# Reading mutations in a minibinder against OsmC

The target is the osmotically inducible protein OsmC from Actinomycetes.

Target sequence: MHQGGDRFDINVRGHVIRTDQPTSDGGEDTGPTPTELFIASLAGCVAFYARRYLDRHGLPTEGLAVEADFQMGSRPARVARIEVRLTIPAGVPAERREPLLAVASHCTVHNSLMVTPEISVAFAGNG

Starting binder sequence: GLPLPEDLKKFPESYDKEGIRALIKALQRLSENTDDPKIRKIILYYEVKLDEILDALEDGIEPSEEQKKIIQEIFEFIKREYNN

The two are predicted to dock like this:
Amino acid sequence: MHQGGDRFDINVRGHVIRTDQPTSDGGEDTGPTPTELFIASLAGCVAFYARRYLDRHGLPTEGLAVEADFQMGSRPARVARIEVRLTIPAGVPAERREPLLAVASHCTVHNSLMVTPEISVAFAGNG
Amino acid sequence: GLPLPEDLKKFPESYDKEGIRALIKALQRLSENTDDPKIRKIILYYEVKLDEILDALEDGIEPSEEQKKIIQEIFEFIKREYNN
Repeated sequence: MHQGGDRFDINVRGHVIRTDQPTSDGGEDTGPTPTELFIASLAGCVAFYARRYLDRHGLPTEGLAVEADFQMGSRPARVARIEVRLTIPAGVPAERREPLLAVASHCTVHNSLMVTPEISVAFAGNG
Repeated sequence: GLPLPEDLKKFPESYDKEGIRALIKALQRLSENTDDPKIRKIILYYEVKLDEILDALEDGIEPSEEQKKIIQEIFEFIKREYNN
């Protein structure tokens, strides 16, 4: 729901997420941009799968972290490149790193980018 | 050779989480009992495939026909390596 300026509150199963724009782009910087939220969803998904892999194999999870960067493209304006970087907890054997990346990178958000969903944007219906 | 667990004698008739976890355990046990780097590499590759299947099951998604073929391939690999 629009909250004034470039701010919107998005309700997700009763959780409120705020989007905005940076002040350099005329916003108030009260939340991430929609594009940043898109990137954040991938980073969060990778982290979730990585933690689940570590738990499944009895490996440490403390200190697991994820960071993401992205680059914009044109024609059309889009996210052209995403880099996701995992910080591996101490005590995870080196031989586990490659399998961990393989499993975590095949998360549901990643898969939805590789096999694109059908997208429909329409007005809310009324009779 | 390592003795094949009783639960695995009837696999792959079960594609549930417990069946997949049993295959992962069998691969881990096999890895602990071999120094052959080629076998250890194959085990890691198969563990990734089973981890992906287990993730799908955790998300409420049944294994695909391609994944069922991979499960069967892994089951046959485990049987061969446990029997030598």

All structures and outcomes here are computed predictions, not measurements.

## 1. D55W/E58Y

In the starting binder, our first reference, D55 forms salt bridges with target R52 and R56 and rests against target Y49, while E58 touches target R52. What does D55W/E58Y do to this stretch of binder helix 3?

The modelled interaction gets much weaker, with no reliable placement of the binder. Removing two acids beside arginines probably costs electrostatic attraction.

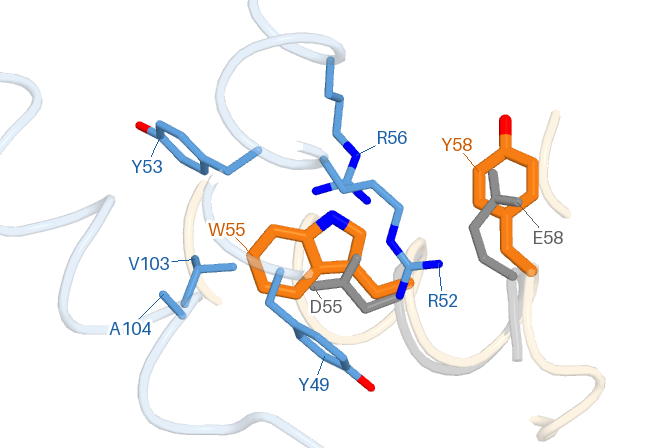
D55W/E58Y is laid onto the reference pose, with old side chains gray, new ones orange and target residues, including Y49, R52 and R56, blue. Throughout, dashed lines are the polar contacts of just the one model drawn; the discussion ignores those that don't recur across predictions.

## 2. E47G/V48L

Earlier in helix 3, E47 pairs with target R96, and V48 lies against target P99 and V103. How does E47G/V48L fare?

It is computed to be unfavorable. G47 has no steady partner, L48 meets target P99 and A102, and hydrogen bonds from binder Q28 to target H57 and binder E52 to target H106 disappear. Either the lost charge or the shifted packing could be responsible.

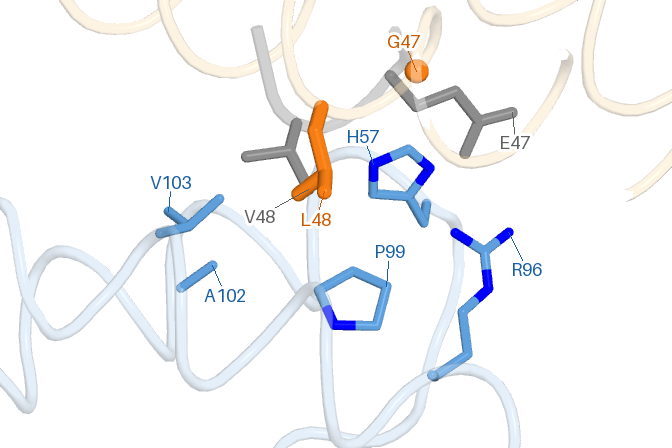
E47G/V48L is shown with target R96, P99, A102 and V103.

## 3. R40K/V48A/D55P

Binder R40 forms a salt bridge with target E95, V48 covers target P99 and V103, and D55 engages target R52 and R56. What follows from R40K/V48A/D55P?

The modelled interaction weakens greatly, and the binder's position becomes uncertain. Proline may distort helix 3, although its effect cannot be separated from the others.

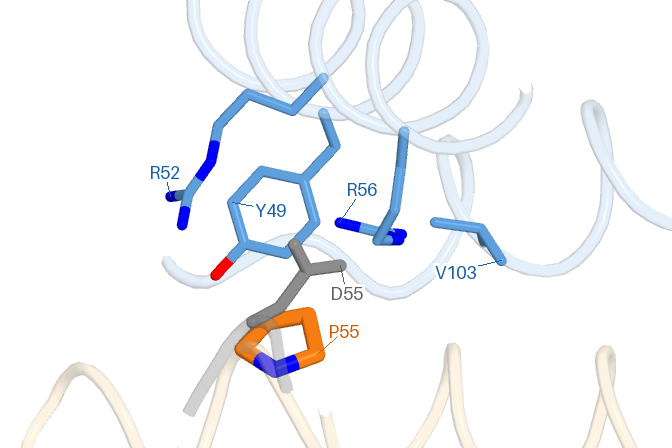
D55P appears beside target Y49, R52 and R56.

## 4. I24S/D55M

I24, in binder helix 2, grazes target R56 and H57. What if it changes together with the arginine-pairing D55, in I24S/D55M?

This mutant is computed to be highly unfavorable and has no dependable pose. Methionine cannot form salt bridges, and serine may loosen the binder's own packing.

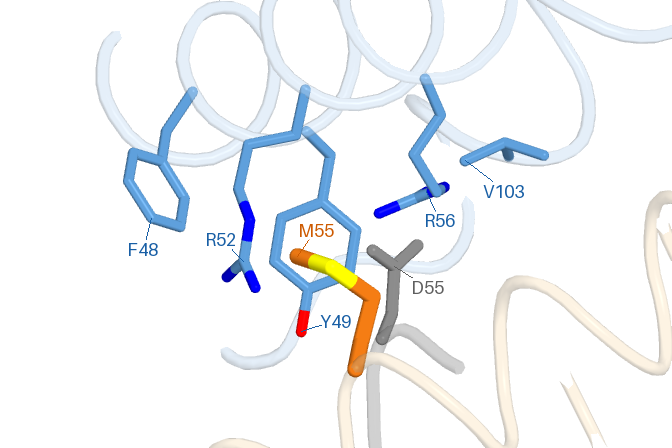
D55M is drawn with target Y49, R52 and R56.

## 5. D55W

What does D55W do alone, replacing the aspartate that meets target Y49, R52 and R56?

The modelled interaction gets weaker, and the pose is unresolved. A bulky, uncharged ring seems a poor partner for the arginines. The drop is smaller than in mutant 1, suggesting that E58Y added harm there.

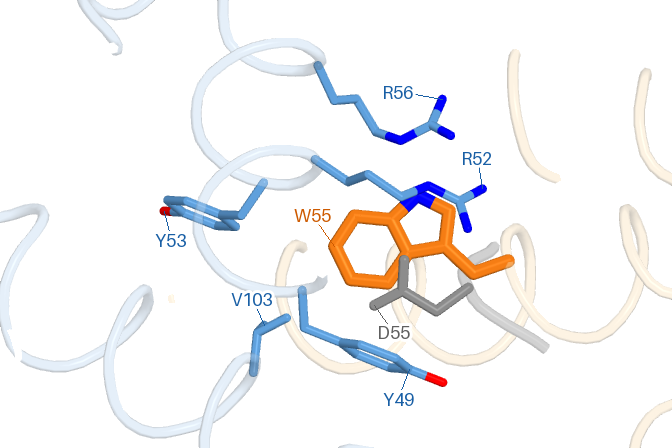
D55W is shown near target Y49, R52, Y53 and R56.

## 6. D59E

Binder D59 makes a hydrogen bond to target Y49 and a salt bridge with target R52. Does lengthening it by one carbon, D59E, matter?

The modelled interaction gets stronger, and this mutant becomes the reference. E59 trades those partners for target T108. Binder Q28 gains a hydrogen bond to the target R56 backbone, and binder L44 and E47 settle against target R96 and H57 respectively, while binder E52 loses its bond to target H106. The benefit may come from this wider adjustment.

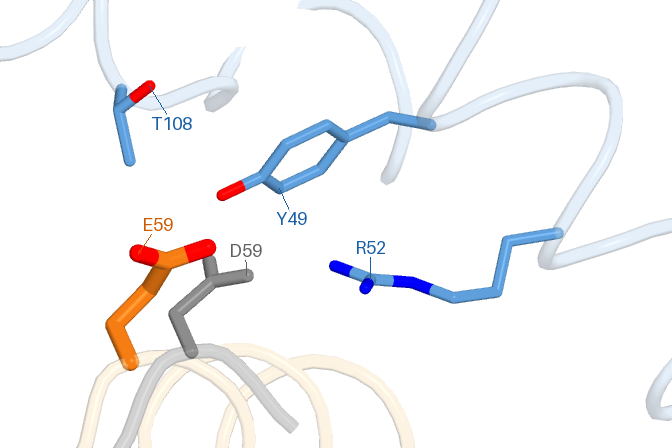
D59E appears with target Y49, R52 and T108.

## 7. I24S/E47A/E59K

Binder I24 now leans on target R56, E47 meets target H57 and R96, and E59 touches target T108. Where does I24S/E47A/E59K lead?

It leads to a much weaker modelled interaction, without a trustworthy pose. The shift toward positive charge plausibly suits this arginine-rich surface badly, though I24S may contribute.

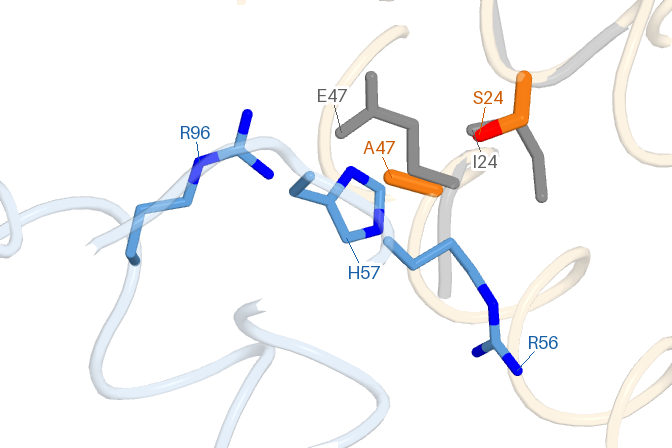
E47A and I24S are laid onto the reference pose near target R56, H57 and R96.

## 8. E13D/V48A

Binder loop residue E13 has no lasting target contact, whereas V48 sits on target P99 and V103. What comes of shortening both with E13D/V48A?

The modelled interaction is essentially unchanged, so the reference stays. D13 remains unengaged and A48 only brushes valine's partners, suggesting that valine's extra bulk is dispensable.

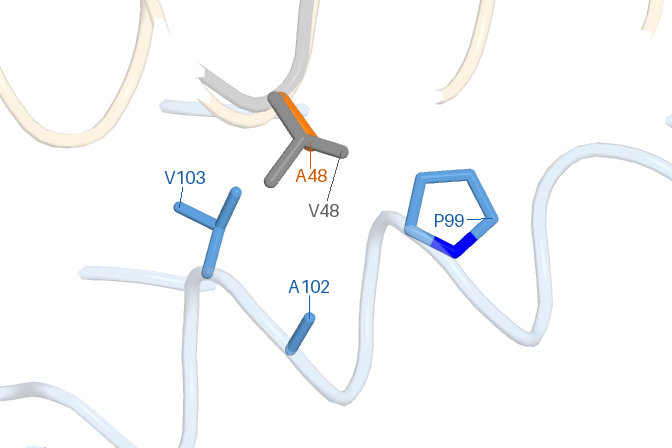
V48A is drawn beside target P99, A102 and V103.

## 9. D55N

Binder D55 pairs its charge with target R52 and R56. How does D55N, similar in shape but neutral, compare?

The modelled interaction holds about level, and the reference is kept. N55 hydrogen-bonds to both arginines and still touches target Y49. Binder E52 regains its bond to target H106, while binder Q28 loses its bond to the target backbone. Compact polar geometry apparently matters more here than charge.

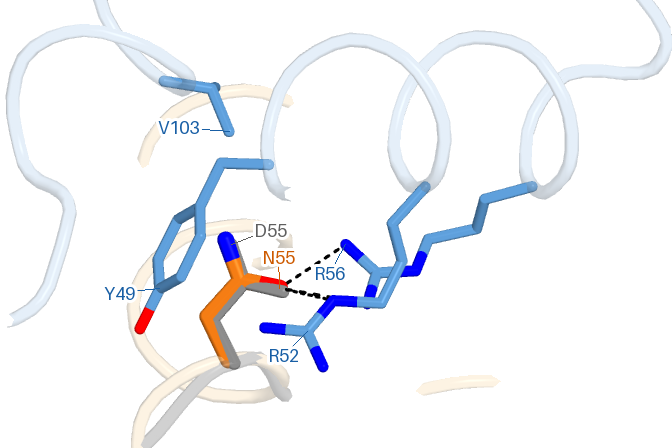
D55N is shown among target Y49, R52 and R56.

## 10. E52I/D55N

In the reference, binder E52 hardly reaches target H106, and D55 bridges target R52 and R56. What happens with E52I/D55N?

The pair is computed to be favorable, and both mutations enter the reference. I52 nestles against target V103 and H106, N55 hydrogen-bonds to the arginines, and binder E59 leaves target T108. Since D55N alone changed little, isoleucine's nonpolar packing probably supplies the gain.

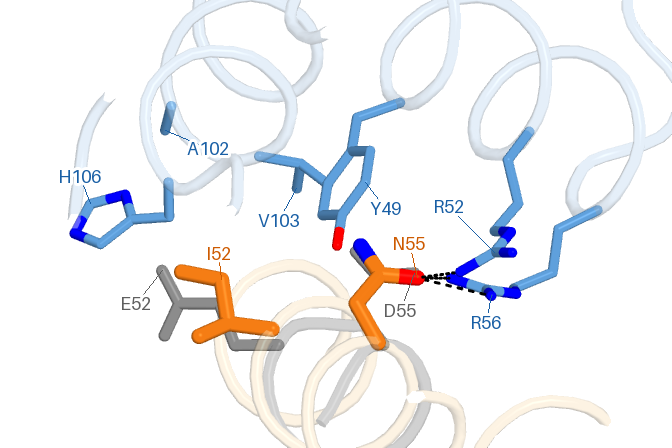
E52I/D55N appears with target Y49, R52, R56, V103 and H106.

## 11. D51L

Binder D51 tucks against target Y53, H57 and V103, with a salt bridge to target R56 and a hydrogen bond to the histidine. What is the effect of D51L?

The modelled interaction gets far weaker. L51 touches target Y53, R56 and V103 but makes neither polar bond. Binder Q28 also loses its hydrogen bonds, although binder E47 and E59 gain bonds to target H57 and T108 respectively. Packing alone seems unable to replace the carboxylate.

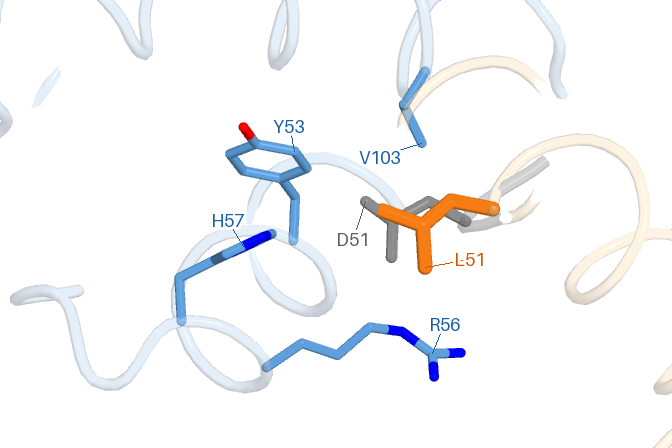
D51L is drawn among target Y53, R56, H57 and V103.

## 12. S14G

S14 lies in a binder loop with no steady target partner. Does S14G make a difference?

The modelled interaction stays much the same, and the mutation is not kept. G14 makes no stable contact either, which probably explains the indifference.

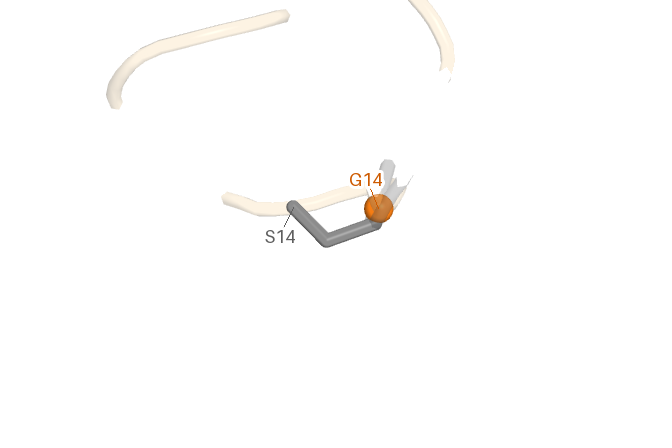
S14G is shown with no target residue near enough to draw.

## 13. I24E/E47Y/N55E

Binder I24 skims target R56 and H57, E47 pairs with target R96, and N55 bonds to target R52 and R56. How does I24E/E47Y/N55E turn out?

It is computed to be strongly unfavorable, leaving the binder without a clear placement. Adding acids near arginines is evidently not enough. Glutamate may be too long at position 55, or either other mutation may be responsible.

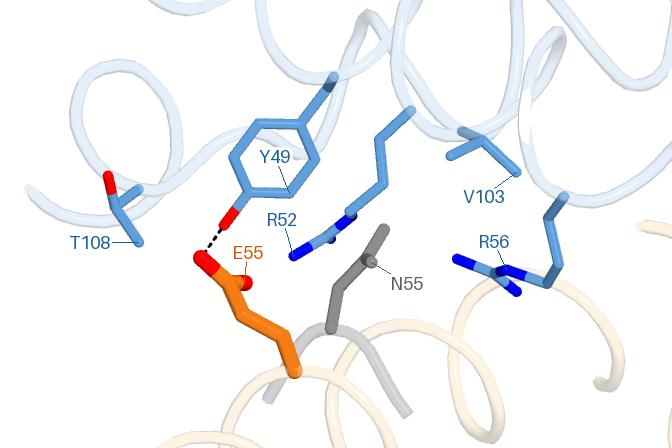
N55E appears near target Y49, R52 and R56.

## 14. D51M/L54Q

Binder D51 bonds to target R56 and H57, and L54 lies along that same arginine. What does D51M/L54Q bring?

The modelled interaction weakens sharply. M51 preserves the packing and Q54 hydrogen-bonds to target R56, but aspartate's polar bonds vanish, as do those of binder Q28. The resemblance to mutant 11 points to the missing carboxylate, without clearing L54Q.

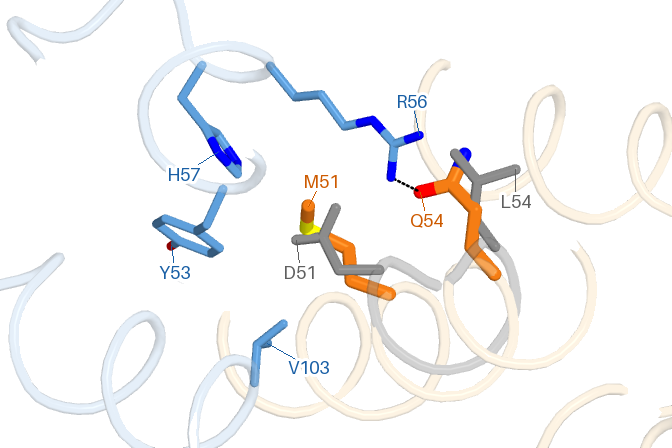
D51M/L54Q is shown with target Y53, R56, H57 and V103.

## 15. F11Y/S31L/V48A

Neither F11, in a binder loop, nor S31, in helix 2, steadily touches the target, while V48 rests on target P99 and V103. What about F11Y/S31L/V48A?

The modelled interaction gets stronger, and all three mutations join the reference. Y11 has no stable target contact, L31 lightly brushes target R96, and A48 sits on target P99, which binder L44 releases. These contacts do not explain the gain. V48A made little difference in mutant 8, and no single mutation can be credited.

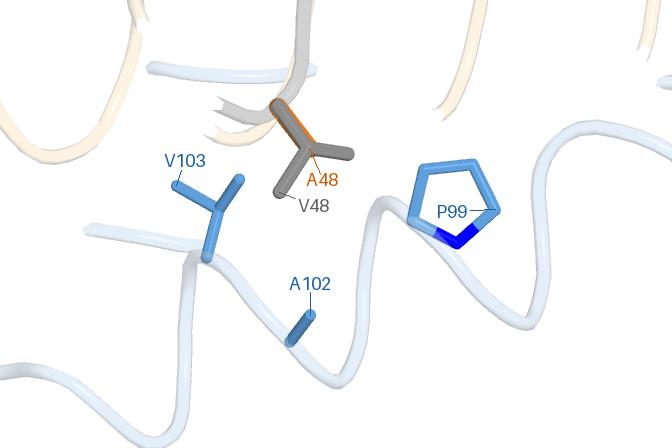
V48A is drawn with target P99, A102 and V103.

## 16. E47R/E58A

Binder E47 forms a salt bridge with target R96, and E58 now does so with target R52 and R56. How does the complex respond to E47R/E58A?

The change is computed to be very unfavorable, and no credible pose emerges. Both acids are gone, and R47 probably repels target R96.

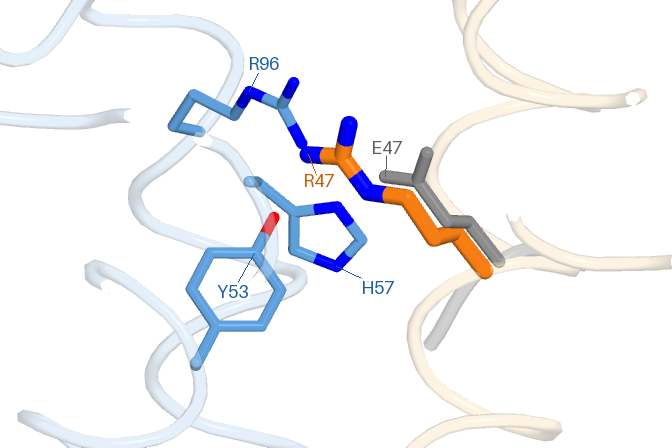
E47R is laid onto the reference pose beside target Y53, H57 and R96.

## 17. E47D/A48E/I52M

Binder E47 meets target H57 and R96, A48 touches target P99, and I52 covers target V103 and H106. What results from E47D/A48E/I52M?

The modelled interaction gets weaker. D47 keeps the salt bridge and hydrogen-bonds to target H57, and E48 and M52 both extend to target A102. Binder Q28 swaps its bonds to target R56 and H57 for one to target R96. That rearrangement, or a charge on a nonpolar patch, may be the cost.

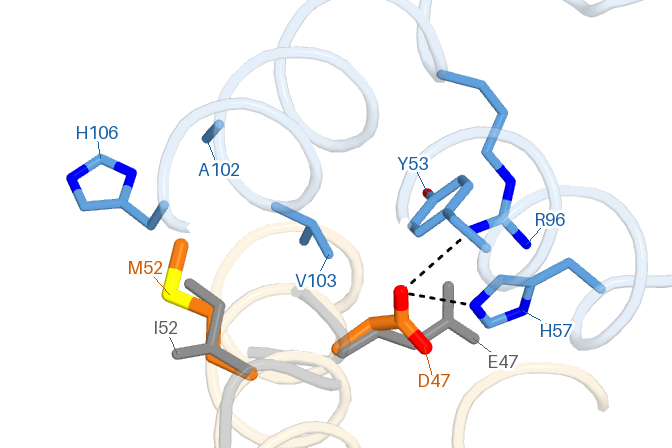
I52M and E47D appear with target H57, R96, V103 and H106.

## 18. I20V/N55D/E81N

Binder I20 in helix 2 and E81 in helix 4 lack steady target contacts, while N55 hydrogen-bonds to target R52 and R56. Does I20V/N55D/E81N shift the balance?

The modelled interaction is about as strong as before, and the reference stands. D55 restores the salt bridges, while binder E59 loses a hydrogen bond to target Y49. As in mutant 9, aspartate and asparagine look interchangeable.

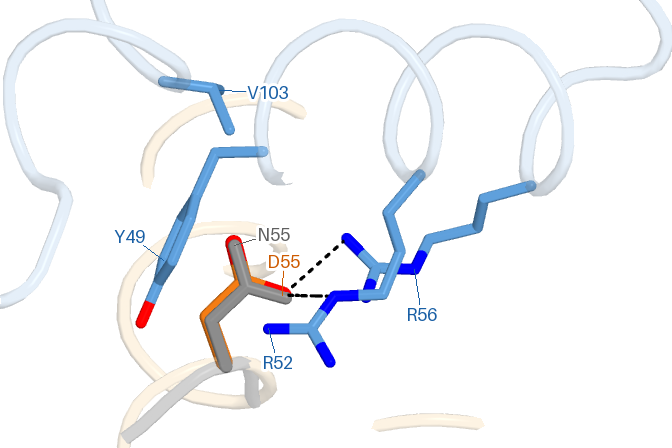
N55D is shown beside target Y49, R52 and R56.

## 19. E47Y/D51L/L54Q

Binder E47 pairs with target R96, D51 bonds to target R56 and H57, and L54 flanks target R56. What does E47Y/D51L/L54Q do?

The modelled interaction becomes far weaker, with the pose too uncertain to read. D51L was very unfavorable alone and could account for much of this.

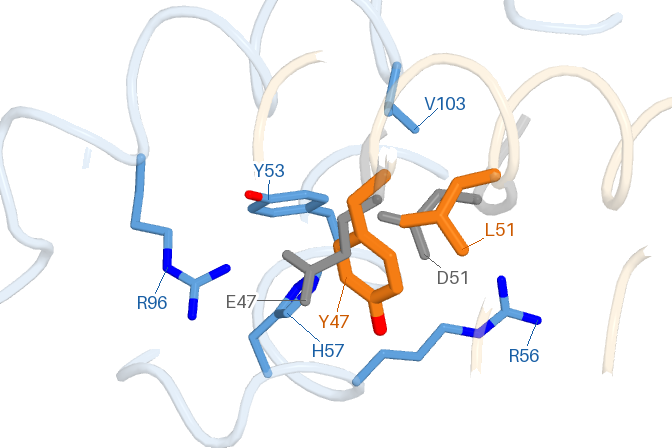
D51L and E47Y are drawn with target Y53, R56, H57 and R96.

## What this target wants from a binder

The best design is mutant 15, which carries F11Y/S31L/V48A/E52I/D55N/D59E. Its modelled interaction is much stronger than that of the starting binder, and its interface is predicted with confidence.

Final binder sequence: GLPLPEDLKKYPESYDKEGIRALIKALQRLLENTDDPKIRKIILYYEAKLDIILNALEEGIEPSEEQKKIIQEIFEFIKREYNN

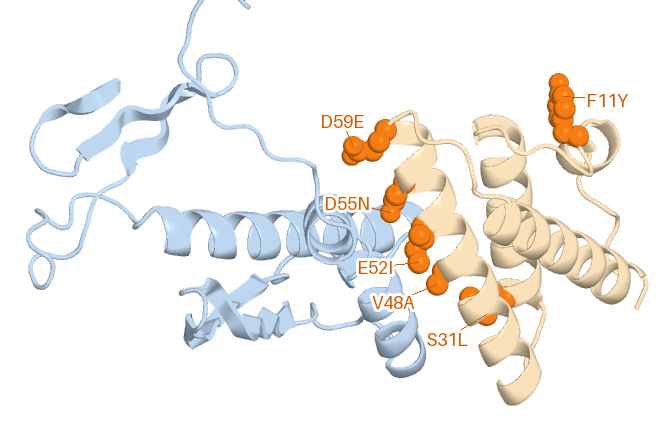
The whole final complex shows the target in pale blue, the binder in pale orange and side chains that differ from the start as orange spheres.

The predictions favor an interface carried by binder helix 3, with acids facing the target's arginines. The clearest case is binder D51, bonded to target R56 and H57. Binder E47 pairs with target R96 and binder E58 with target R52 and R56, though neither was changed alone. Binder position 55 does best with compact, polar aspartate or asparagine, and position 59 prefers glutamate to aspartate.

Against the target's P99, V103 and H106 patch, the models favor isoleucine at binder position 52 and accept alanine or valine at 48. In supporting roles, binder Q28 hydrogen-bonds to target R56 and H57, binder R40 pairs with target E95, and binder L44 and L54 add packing.

The predictions argue against nonpolar replacements at binder position 51, large side chains at 55, and combinations that put proline in helix 3, strip its acids or place positive charge opposite the target's arginines.